The target is a DUF192 domain-containing protein from an Actinomycetes bacterium.

Target sequence: MTPSVVLEPGGVVLATRVRRARTLRERTRGLVGAPELVPGECLWIERPAHSLPGDAVHTFGMRYAVDVLFCDRDGGVRHVIHGLRPGRVSRFVPGARYVLELPAGTLDNDLAPGGRIIID

Starting antibody Fv, with VH and VL each numbered sequentially: VH: EVQLVESGGGLVRPGRSLRLSCTVSGFTFSDYFMSWVRQAPGKGLEWISFIVIKAFGGTKEYAASVKGRFTISRDDSKNIAYLQMNSLKTEDTAVYYCTRLEVRGEIEEGPPYMDVWGQGTTVTVSS VL: DIQMTQSPSSLSASVGDRVTITCRTSQDISNFLAWYQQKPGKAPKLLIFDASKLQTGVPSRFSGSGSGTVFTLTISSLQPEDFAAYYCQQYDDYPWTFGQGTRLEIK

Structure prediction before any mutation:
Amino acid sequence: MTPSVVLEPGGVVLATRVRRARTLRERTRGLVGAPELVPGECLWIERPAHSLPGDAVHTFGMRYAVDVLFCDRDGGVRHVIHGLRPGRVSRFVPGARYVLELPAGTLDNDLAPGGRIIID
Amino acid sequence: EVQLVESGGGLVRPGRSLRLSCTVSGFTFSDYFMSWVRQAPGKGLEWISFIVIKAFGGTKEYAASVKGRFTISRDDSKNIAYLQMNSLKTEDTAVYYCTRLEVRGEIEEGPPYMDVWGQGTTVTVSS
Amino acid sequence: DIQMTQSPSSLSASVGDRVTITCRTSQDISNFLAWYQQKPGKAPKLLIFDASKLQTGVPSRFSGSGSGTVFTLTISSLQPEDFAAYYCQQYDDYPWTFGQGTRLEIK
Repeated sequence: MTPSVVLEPGGVVLATRVRRARTLRERTRGLVGAPELVPGECLWIERPAHSLPGDAVHTFGMRYAVDVLFCDRDGGVRHVIHGLRPGRVSRFVPGARYVLELPAGTLDNDLAPGGRIIID
Repeated sequence: EVQLVESGGGLVRPGRSLRLSCTVSGFTFSDYFMSWVRQAPGKGLEWISFIVIKAFGGTKEYAASVKGRFTISRDDSKNIAYLQMNSLKTEDTAVYYCTRLEVRGEIEEGPPYMDVWGQGTTVTVSS
Repeated sequence: DIQMTQSPSSLSASVGDRVTITCRTSQDISNFLAWYQQKPGKAPKLLIFDASKLQTGVPSRFSGSGSGTVFTLTISSLQPEDFAAYYCQQYDDYPWTFGQGTRLEIK
């Protein structure tokens, strides 16, 4: 079955194709050296339960902007970055357990913390 | 306190190589990006390269004027950043500065910026 | 590449004068602009970052303003040690680029 990433409330489908970053190397590199995300696709980065504070998202080595969601273990959205351009570093987001990176413009400009991501 | 000390400059003929070193002290080197900027005699400043920290994958960027010829690197255990300069040309003649990049982090999103500079080392490329 | 144009290229001023140096950029760089001071034979020193934030240890007579494509460095009451070259620099996009410099001379 093809997983979908859905934002609640509202049922907005954010992605239908999910790349996963599981190993330490994959989590460190993120999208660097990988094909550019296309509409309907996201990168899912899982963080260990005891990730170090300051595991910031960065875009060094990238050539395009991305939207970024920081989520807790229950899928609650804790922080949103719209159009993080290359050569940037995010702030630390306490309680974040996974991060979604999506093509810039995928997230509604009005999206704020308080929603929930559902993934199957 | 915070110090960056460049070394390894000198007079060299075109086509030859030099390696510059930037020895740092007074801060936790592994937490900071590093960059090189040069200044030709009587000219302005030109950014040439930076290297990010290991936690961010050690990504390197280069100005077009040096890409393919220069290699930036770092050894966190020795507190040294390096610039390997190959295939030197007369237009590479300059004072070379290493710089420390403040990485923002906890408070704001954004690009890093150069907050501390070394004293520079002079490279002269002449036939 | 983002082009950075400083004006004036040089100026003469007296101790106590108010001095303004302008930096114009070829595209919007938000507030990602730094100002540096460089004295003869010395390395550049950061004065201002993020267009208007004063670096620690820099005297309060220095200030920066602007956003987008036009930025200014102001010295409110010129001191003898302020006679130097001044450079703006953008760090919004690669390659990072500098203005051509402004020489501030005593007269």

All structures and binding effects described here are computed predictions, and none has been measured.

Problem: How does VH E108D/G110S, in CDR-H3, compare with the starting template?

Solution: The pair is predicted to boost binding, and the mutant becomes the template. VH E108 only grazed the target, whereas the shorter aspartate forms a salt bridge and a backbone hydrogen bond with target R91 and packs against target I81. It also takes over a hydrogen bond to target H79 from VH E109. VH S110 keeps the backbone bond to target V89. The new contacts point to the aspartate, though neither mutation is tested alone.

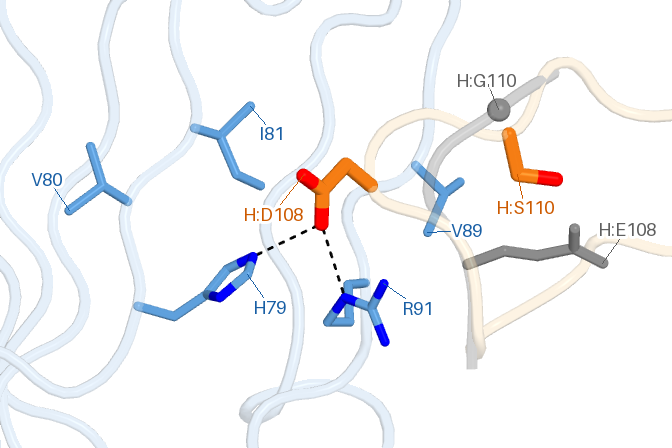
VH E108D/G110S near target H79, I81, V89 and R91, with old side chains in gray overlaid on the new pose, new ones in orange and target residues in blue. The close-ups each come from a single predicted structure, whose polar contacts are dashed; the text counts only contacts that most of the models share.

Problem: What follows from VH G105D/S110F/P111L in the same loop?

Solution: This mutant is computed to be highly unfavorable and is discarded. In the template, VH G105 and S110 make backbone hydrogen bonds with target F92 and V89, and VH P111 rests against target R88. The mutant cannot be placed reliably on the target. Three larger side chains may disturb the backbone pairing, but their effects cannot be separated.

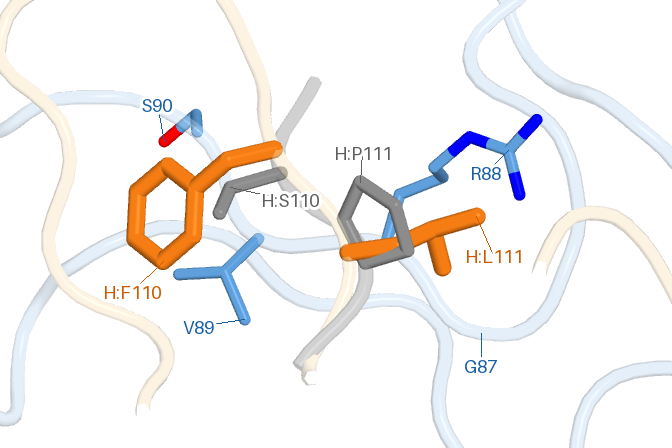
VH S110F/P111L beside target G87, R88, V89 and S90.

Problem: What does VH F50M/V52W do in CDR-H2?

Solution: It is predicted to be severely damaging, so the template stands. Both original residues pack around target F60, and no dependable pose emerges once they change. Tryptophan may crowd that phenyl ring, while methionine removes an aromatic partner.

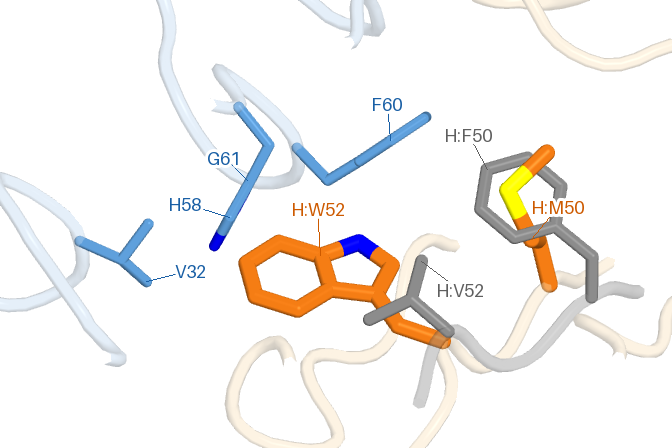
VH F50M/V52W with target H58, F60 and G61.

Problem: How does VL Y91T, in CDR-L3, fare?

Solution: The mutation is predicted to diminish binding and is dropped. The tyrosine only brushes target R88, yet the threonine mutant has no reliable placement. So slight a contact does not explain the result.

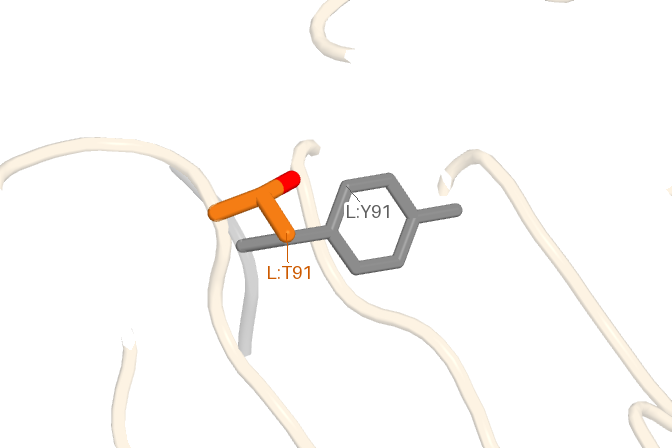
VL Y91T, with no target residue close enough to draw.

Problem: What is the effect of VH F56Y/G105L/E106N, spanning CDR-H2 and CDR-H3?

Solution: The combination is computed to be favorable and is carried forward. VH Y56 still packs against target H58 and V89, adding G54 and F60 while giving up P53 and a backbone hydrogen bond to H58. VH L105 preserves the backbone bond to target F92, but VH N106 loses the one to target R91, and VH D108 leaves target I81. Broader aromatic packing may outweigh these losses, although the credit belongs to the three mutations together.

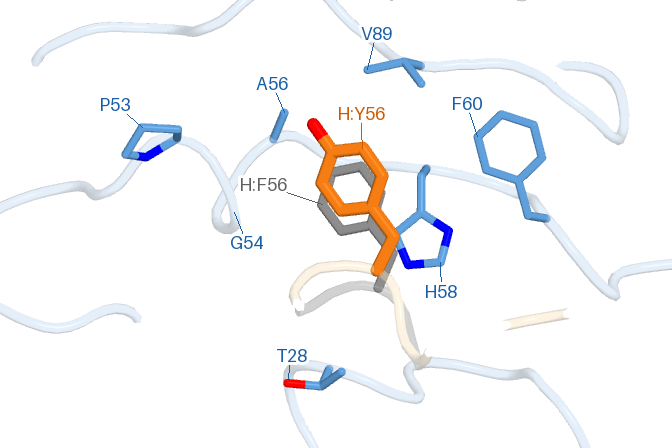
VH F56Y among target P53, G54, H58, F60 and V89.

Problem: What happens when VH T59F/E109W puts aromatic rings into CDR-H2 and CDR-H3?

Solution: The predicted effect is neutral, leaving the template unchanged. VH F59 keeps target F60 and reaches G61, while VH W109 keeps target L84 and reaches R88. However, the salt bridge from VH D108 to target R91 disappears, perhaps cancelling the extra packing.

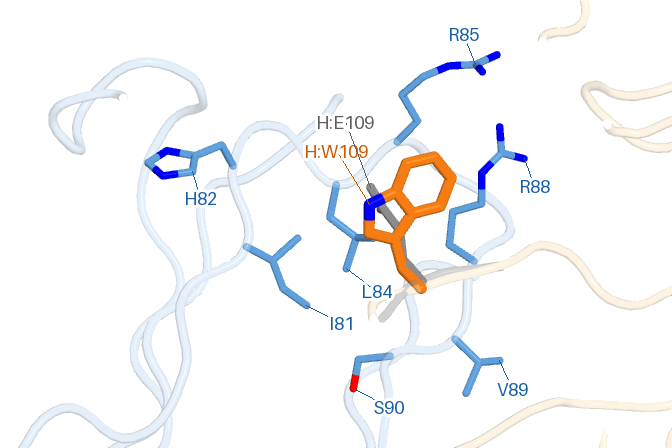
VH E109W near target I81, L84, R85 and R88.

Problem: Does the hydroxyl added by VL F32Y in CDR-L1 matter?

Solution: It is predicted to be tolerated, without gain, and is not adopted. Either ring only skims target R88, so the hydroxyl appears to find no useful partner.

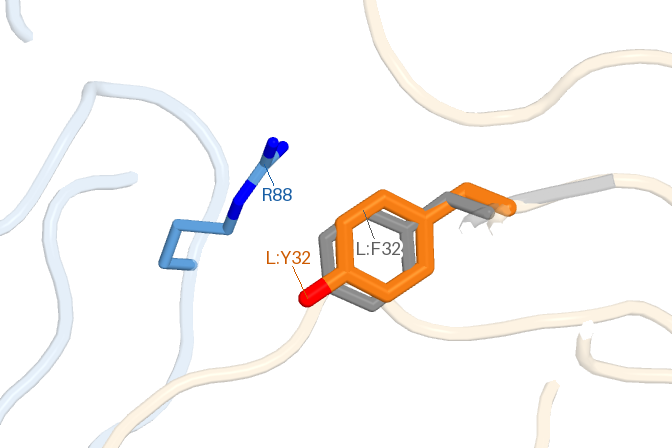
VL F32Y beside target R88.

Problem: What comes of placing an acid in CDR-H2 with VH Y56D?

Solution: The mutation is predicted to be deleterious, and tyrosine stays. Its ring lay against target G54, H58, F60 and V89, whereas aspartate holds only H58, through packing and a backbone hydrogen bond. A small charged group probably suits this largely nonpolar patch poorly. VH K67 also ends up near the like charge of target R63, and new packing by VL Y94 does not appear to compensate.

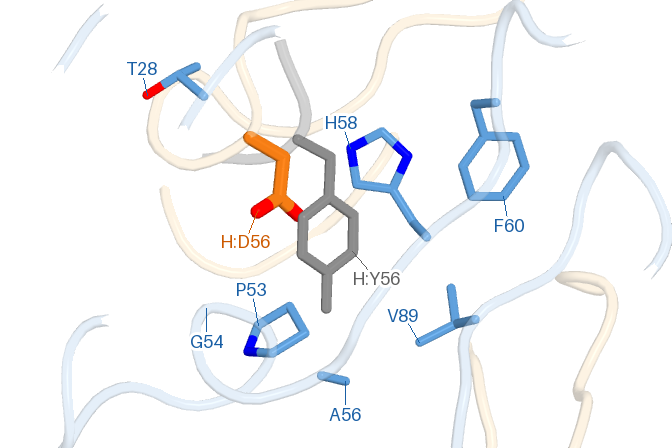
VH Y56D with target G54, H58, F60 and V89.

Problem: How does VL D92G/D93E in CDR-L3 affect the design?

Solution: It is computed to make little difference, so the template is retained. Glycine loses the salt bridges from VL D92 to target R85 and R88 but keeps the backbone hydrogen bond to R88. VL D93 hardly reached target R85, and its replacement has no stable contact. VH E109 gains a salt bridge to target R85, suggesting that one acid can partly cover for another.

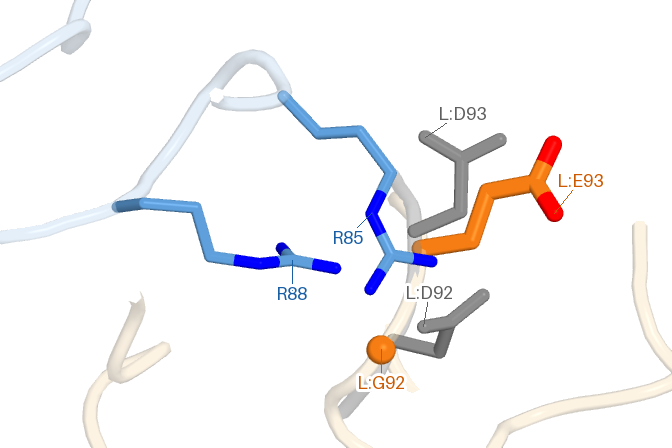
VL D92G/D93E near target R85 and R88.

Problem: What if CDR-H2 receives an uncharged polar side chain, through VH Y56Q?

Solution: This mutant is computed to be unfavorable and is set aside. Glutamine hydrogen-bonds to the backbone of target P53 and A56 and stays against G54 and H58, but the tyrosine's contacts with target F60 and V89 are gone. As with aspartate, new hydrogen bonds seem a poor exchange for a ring covering nonpolar surface.

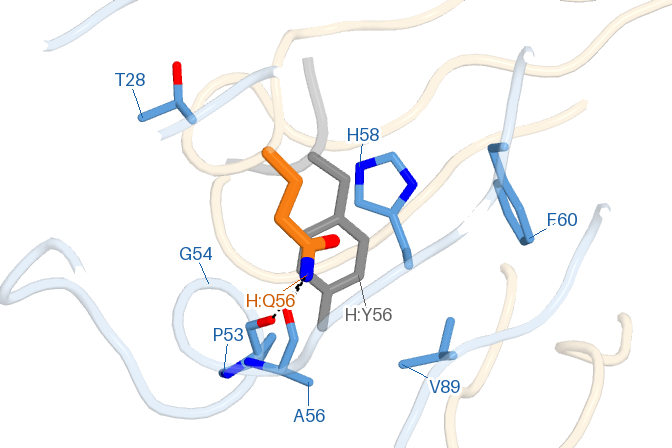
VH Y56Q among target P53, A56, H58, F60 and V89.

Problem: What does the CDR-H3 mutation VH S110F do alone?

Solution: It is predicted to diminish binding, so serine remains. The backbone hydrogen bond to target V89 gives way to glancing contact with R88 and V89. VH I107 and D108 also lose their backbone bonds to target R91, and the aspartate loses its salt bridge. The bulky ring probably shifts this whole stretch of the loop out of alignment.

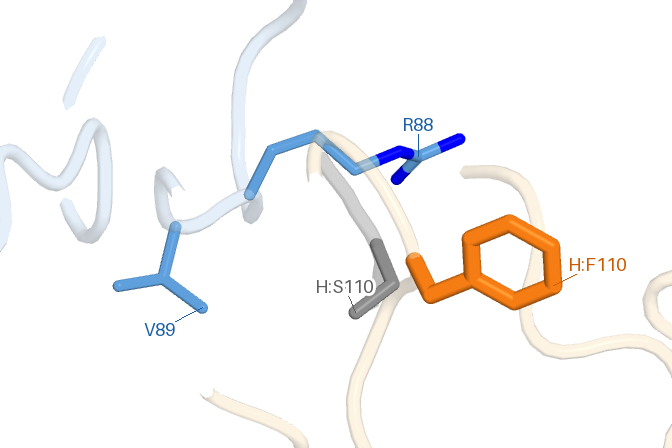
VH S110F beside target R88 and V89.

Problem: How does the neighboring mutation, VH P111A, turn out?

Solution: Alanine is predicted to be advantageous, and this mutant becomes the template. Like proline, it packs against target R88, so the differences lie elsewhere. VH E109 gains packing and a salt bridge with that arginine, and VH D108 regains target I81 while losing its backbone bond to target R91. Removing proline's backbone constraint may let the nearby acids settle more favorably.

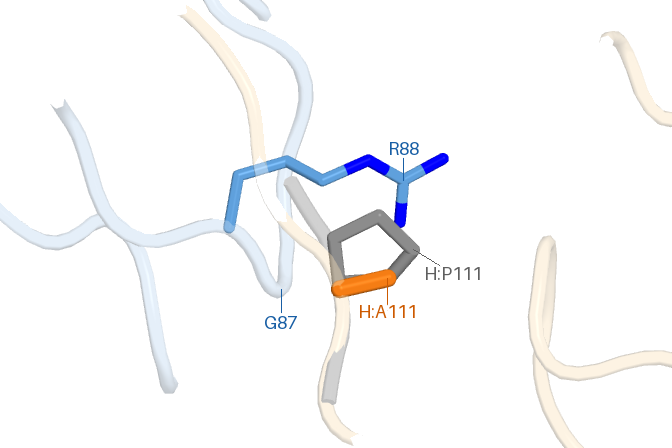
VH P111A with target G87 and R88.

Problem: What results when VH Y56F/D108E restores two starting residues?

Solution: The double reversion is predicted to be damaging and is not kept. VH F56 retains the tyrosine's packing partners and adds target G54. VH E108 still reaches target H79 and I81, but has a backbone hydrogen bond to R91 in place of the salt bridge. VH E109 also loses its hydrogen bond to target R85 and its packing on R88. The longer acid is the likelier cause, though it is not isolated here.

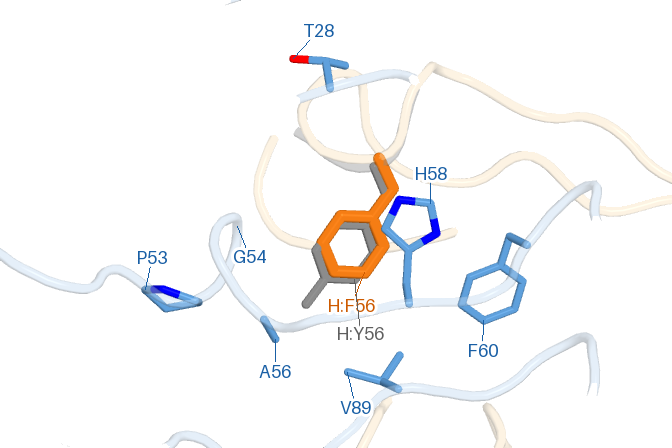
VH Y56F near target G54, H58, F60 and V89.

Problem: How does the design respond to VH V52T in CDR-H2?

Solution: The change is predicted to be neutral, and valine stays. Both residues pack against target F60, and their similar branched shape may matter more than their polarity.

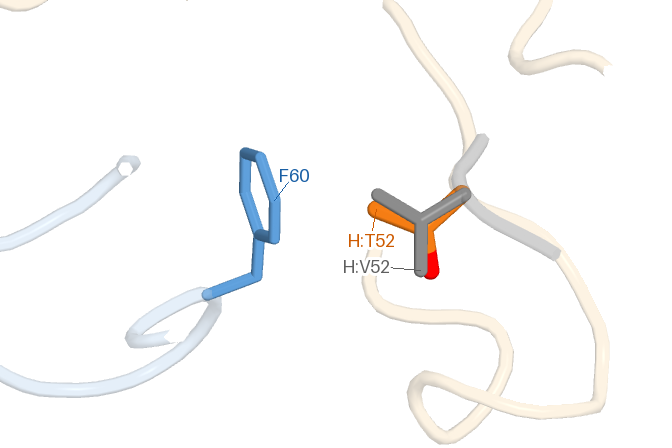
VH V52T beside target F60.

Problem: What does the extra carbon of VH V103I do in CDR-H3?

Solution: Computed binding is essentially unchanged, and the template is kept. Isoleucine leans on target V89 just as valine does, reaching no new partner.

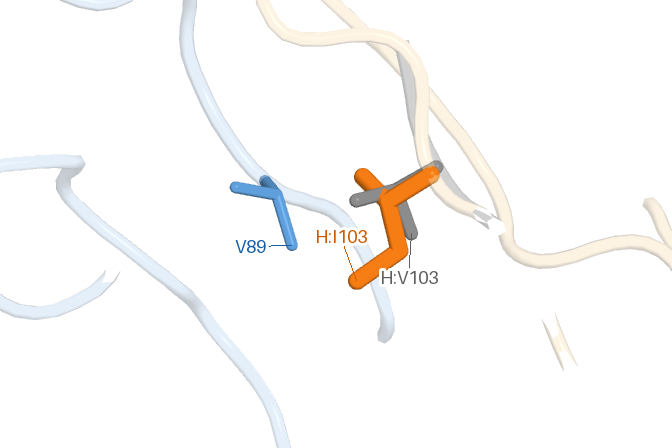
VH V103I beside target V89.

Problem: What is the outcome of VL Y91E in CDR-L3?

Solution: Glutamate is predicted to be tolerated, with no advantage, and is not adopted. Like tyrosine, it scarcely meets target R88, while VH E109 gains a salt bridge to target R85. The direct contacts do not explain why glutamate is accepted here and threonine is not.

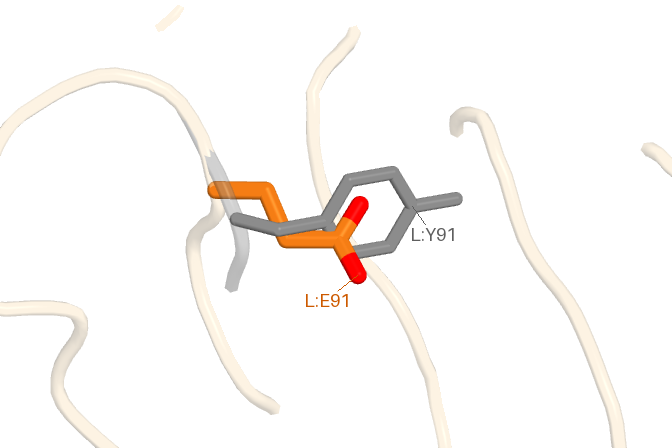
VL Y91E, with no target residue near enough to show.

The best design overall is VH F56Y/G105L/E106N/E108D/G110S/P111A with VL unchanged. It is predicted to bind far better than the starting antibody, with moderate confidence in the modelled interface.

Final sequence: VH: EVQLVESGGGLVRPGRSLRLSCTVSGFTFSDYFMSWVRQAPGKGLEWISFIVIKAYGGTKEYAASVKGRFTISRDDSKNIAYLQMNSLKTEDTAVYYCTRLEVRLNIDESAPYMDVWGQGTTVTVSS VL: DIQMTQSPSSLSASVGDRVTITCRTSQDISNFLAWYQQKPGKAPKLLIFDASKLQTGVPSRFSGSGSGTVFTLTISSLQPEDFAAYYCQQYDDYPWTFGQGTRLEIK

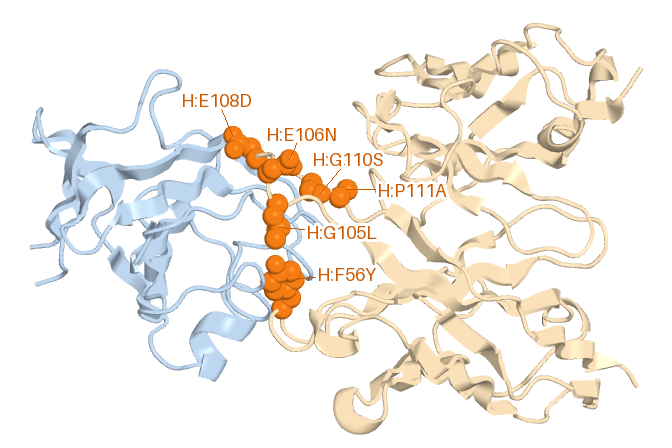
The final complex, with the target in pale blue, the binder in pale orange and side chains that differ from the start as orange spheres.

The predictions favor a binder that covers the nonpolar patch at target F60 and V89. VH F33, F50, V52, T59 and P112 surround target F60, valine or isoleucine at VH 103 meets target V89, and an aromatic ring at VH 56 spans both and target H58. A small branched side chain suits VH 52.

They also favor CDR-H3 backbone bonds from VH 105, 106, 107 and 110 to target V89, R91 and F92, with small residues such as serine at VH 110 and alanine at VH 111. Acids complement the nearby arginines: VH D108 engages target R91 as well as H79, while VH E109 and the more replaceable VL D92 face target R85 and R88.

The models argue against aspartate or glutamine at VH 56, a bulky ring at VH 110, threonine at VL 91, and the pairs VH F50M/V52W and VH Y56F/D108E. Extra contacts seem to offer little when they cost the aromatic packing or the salt bridge to target R91.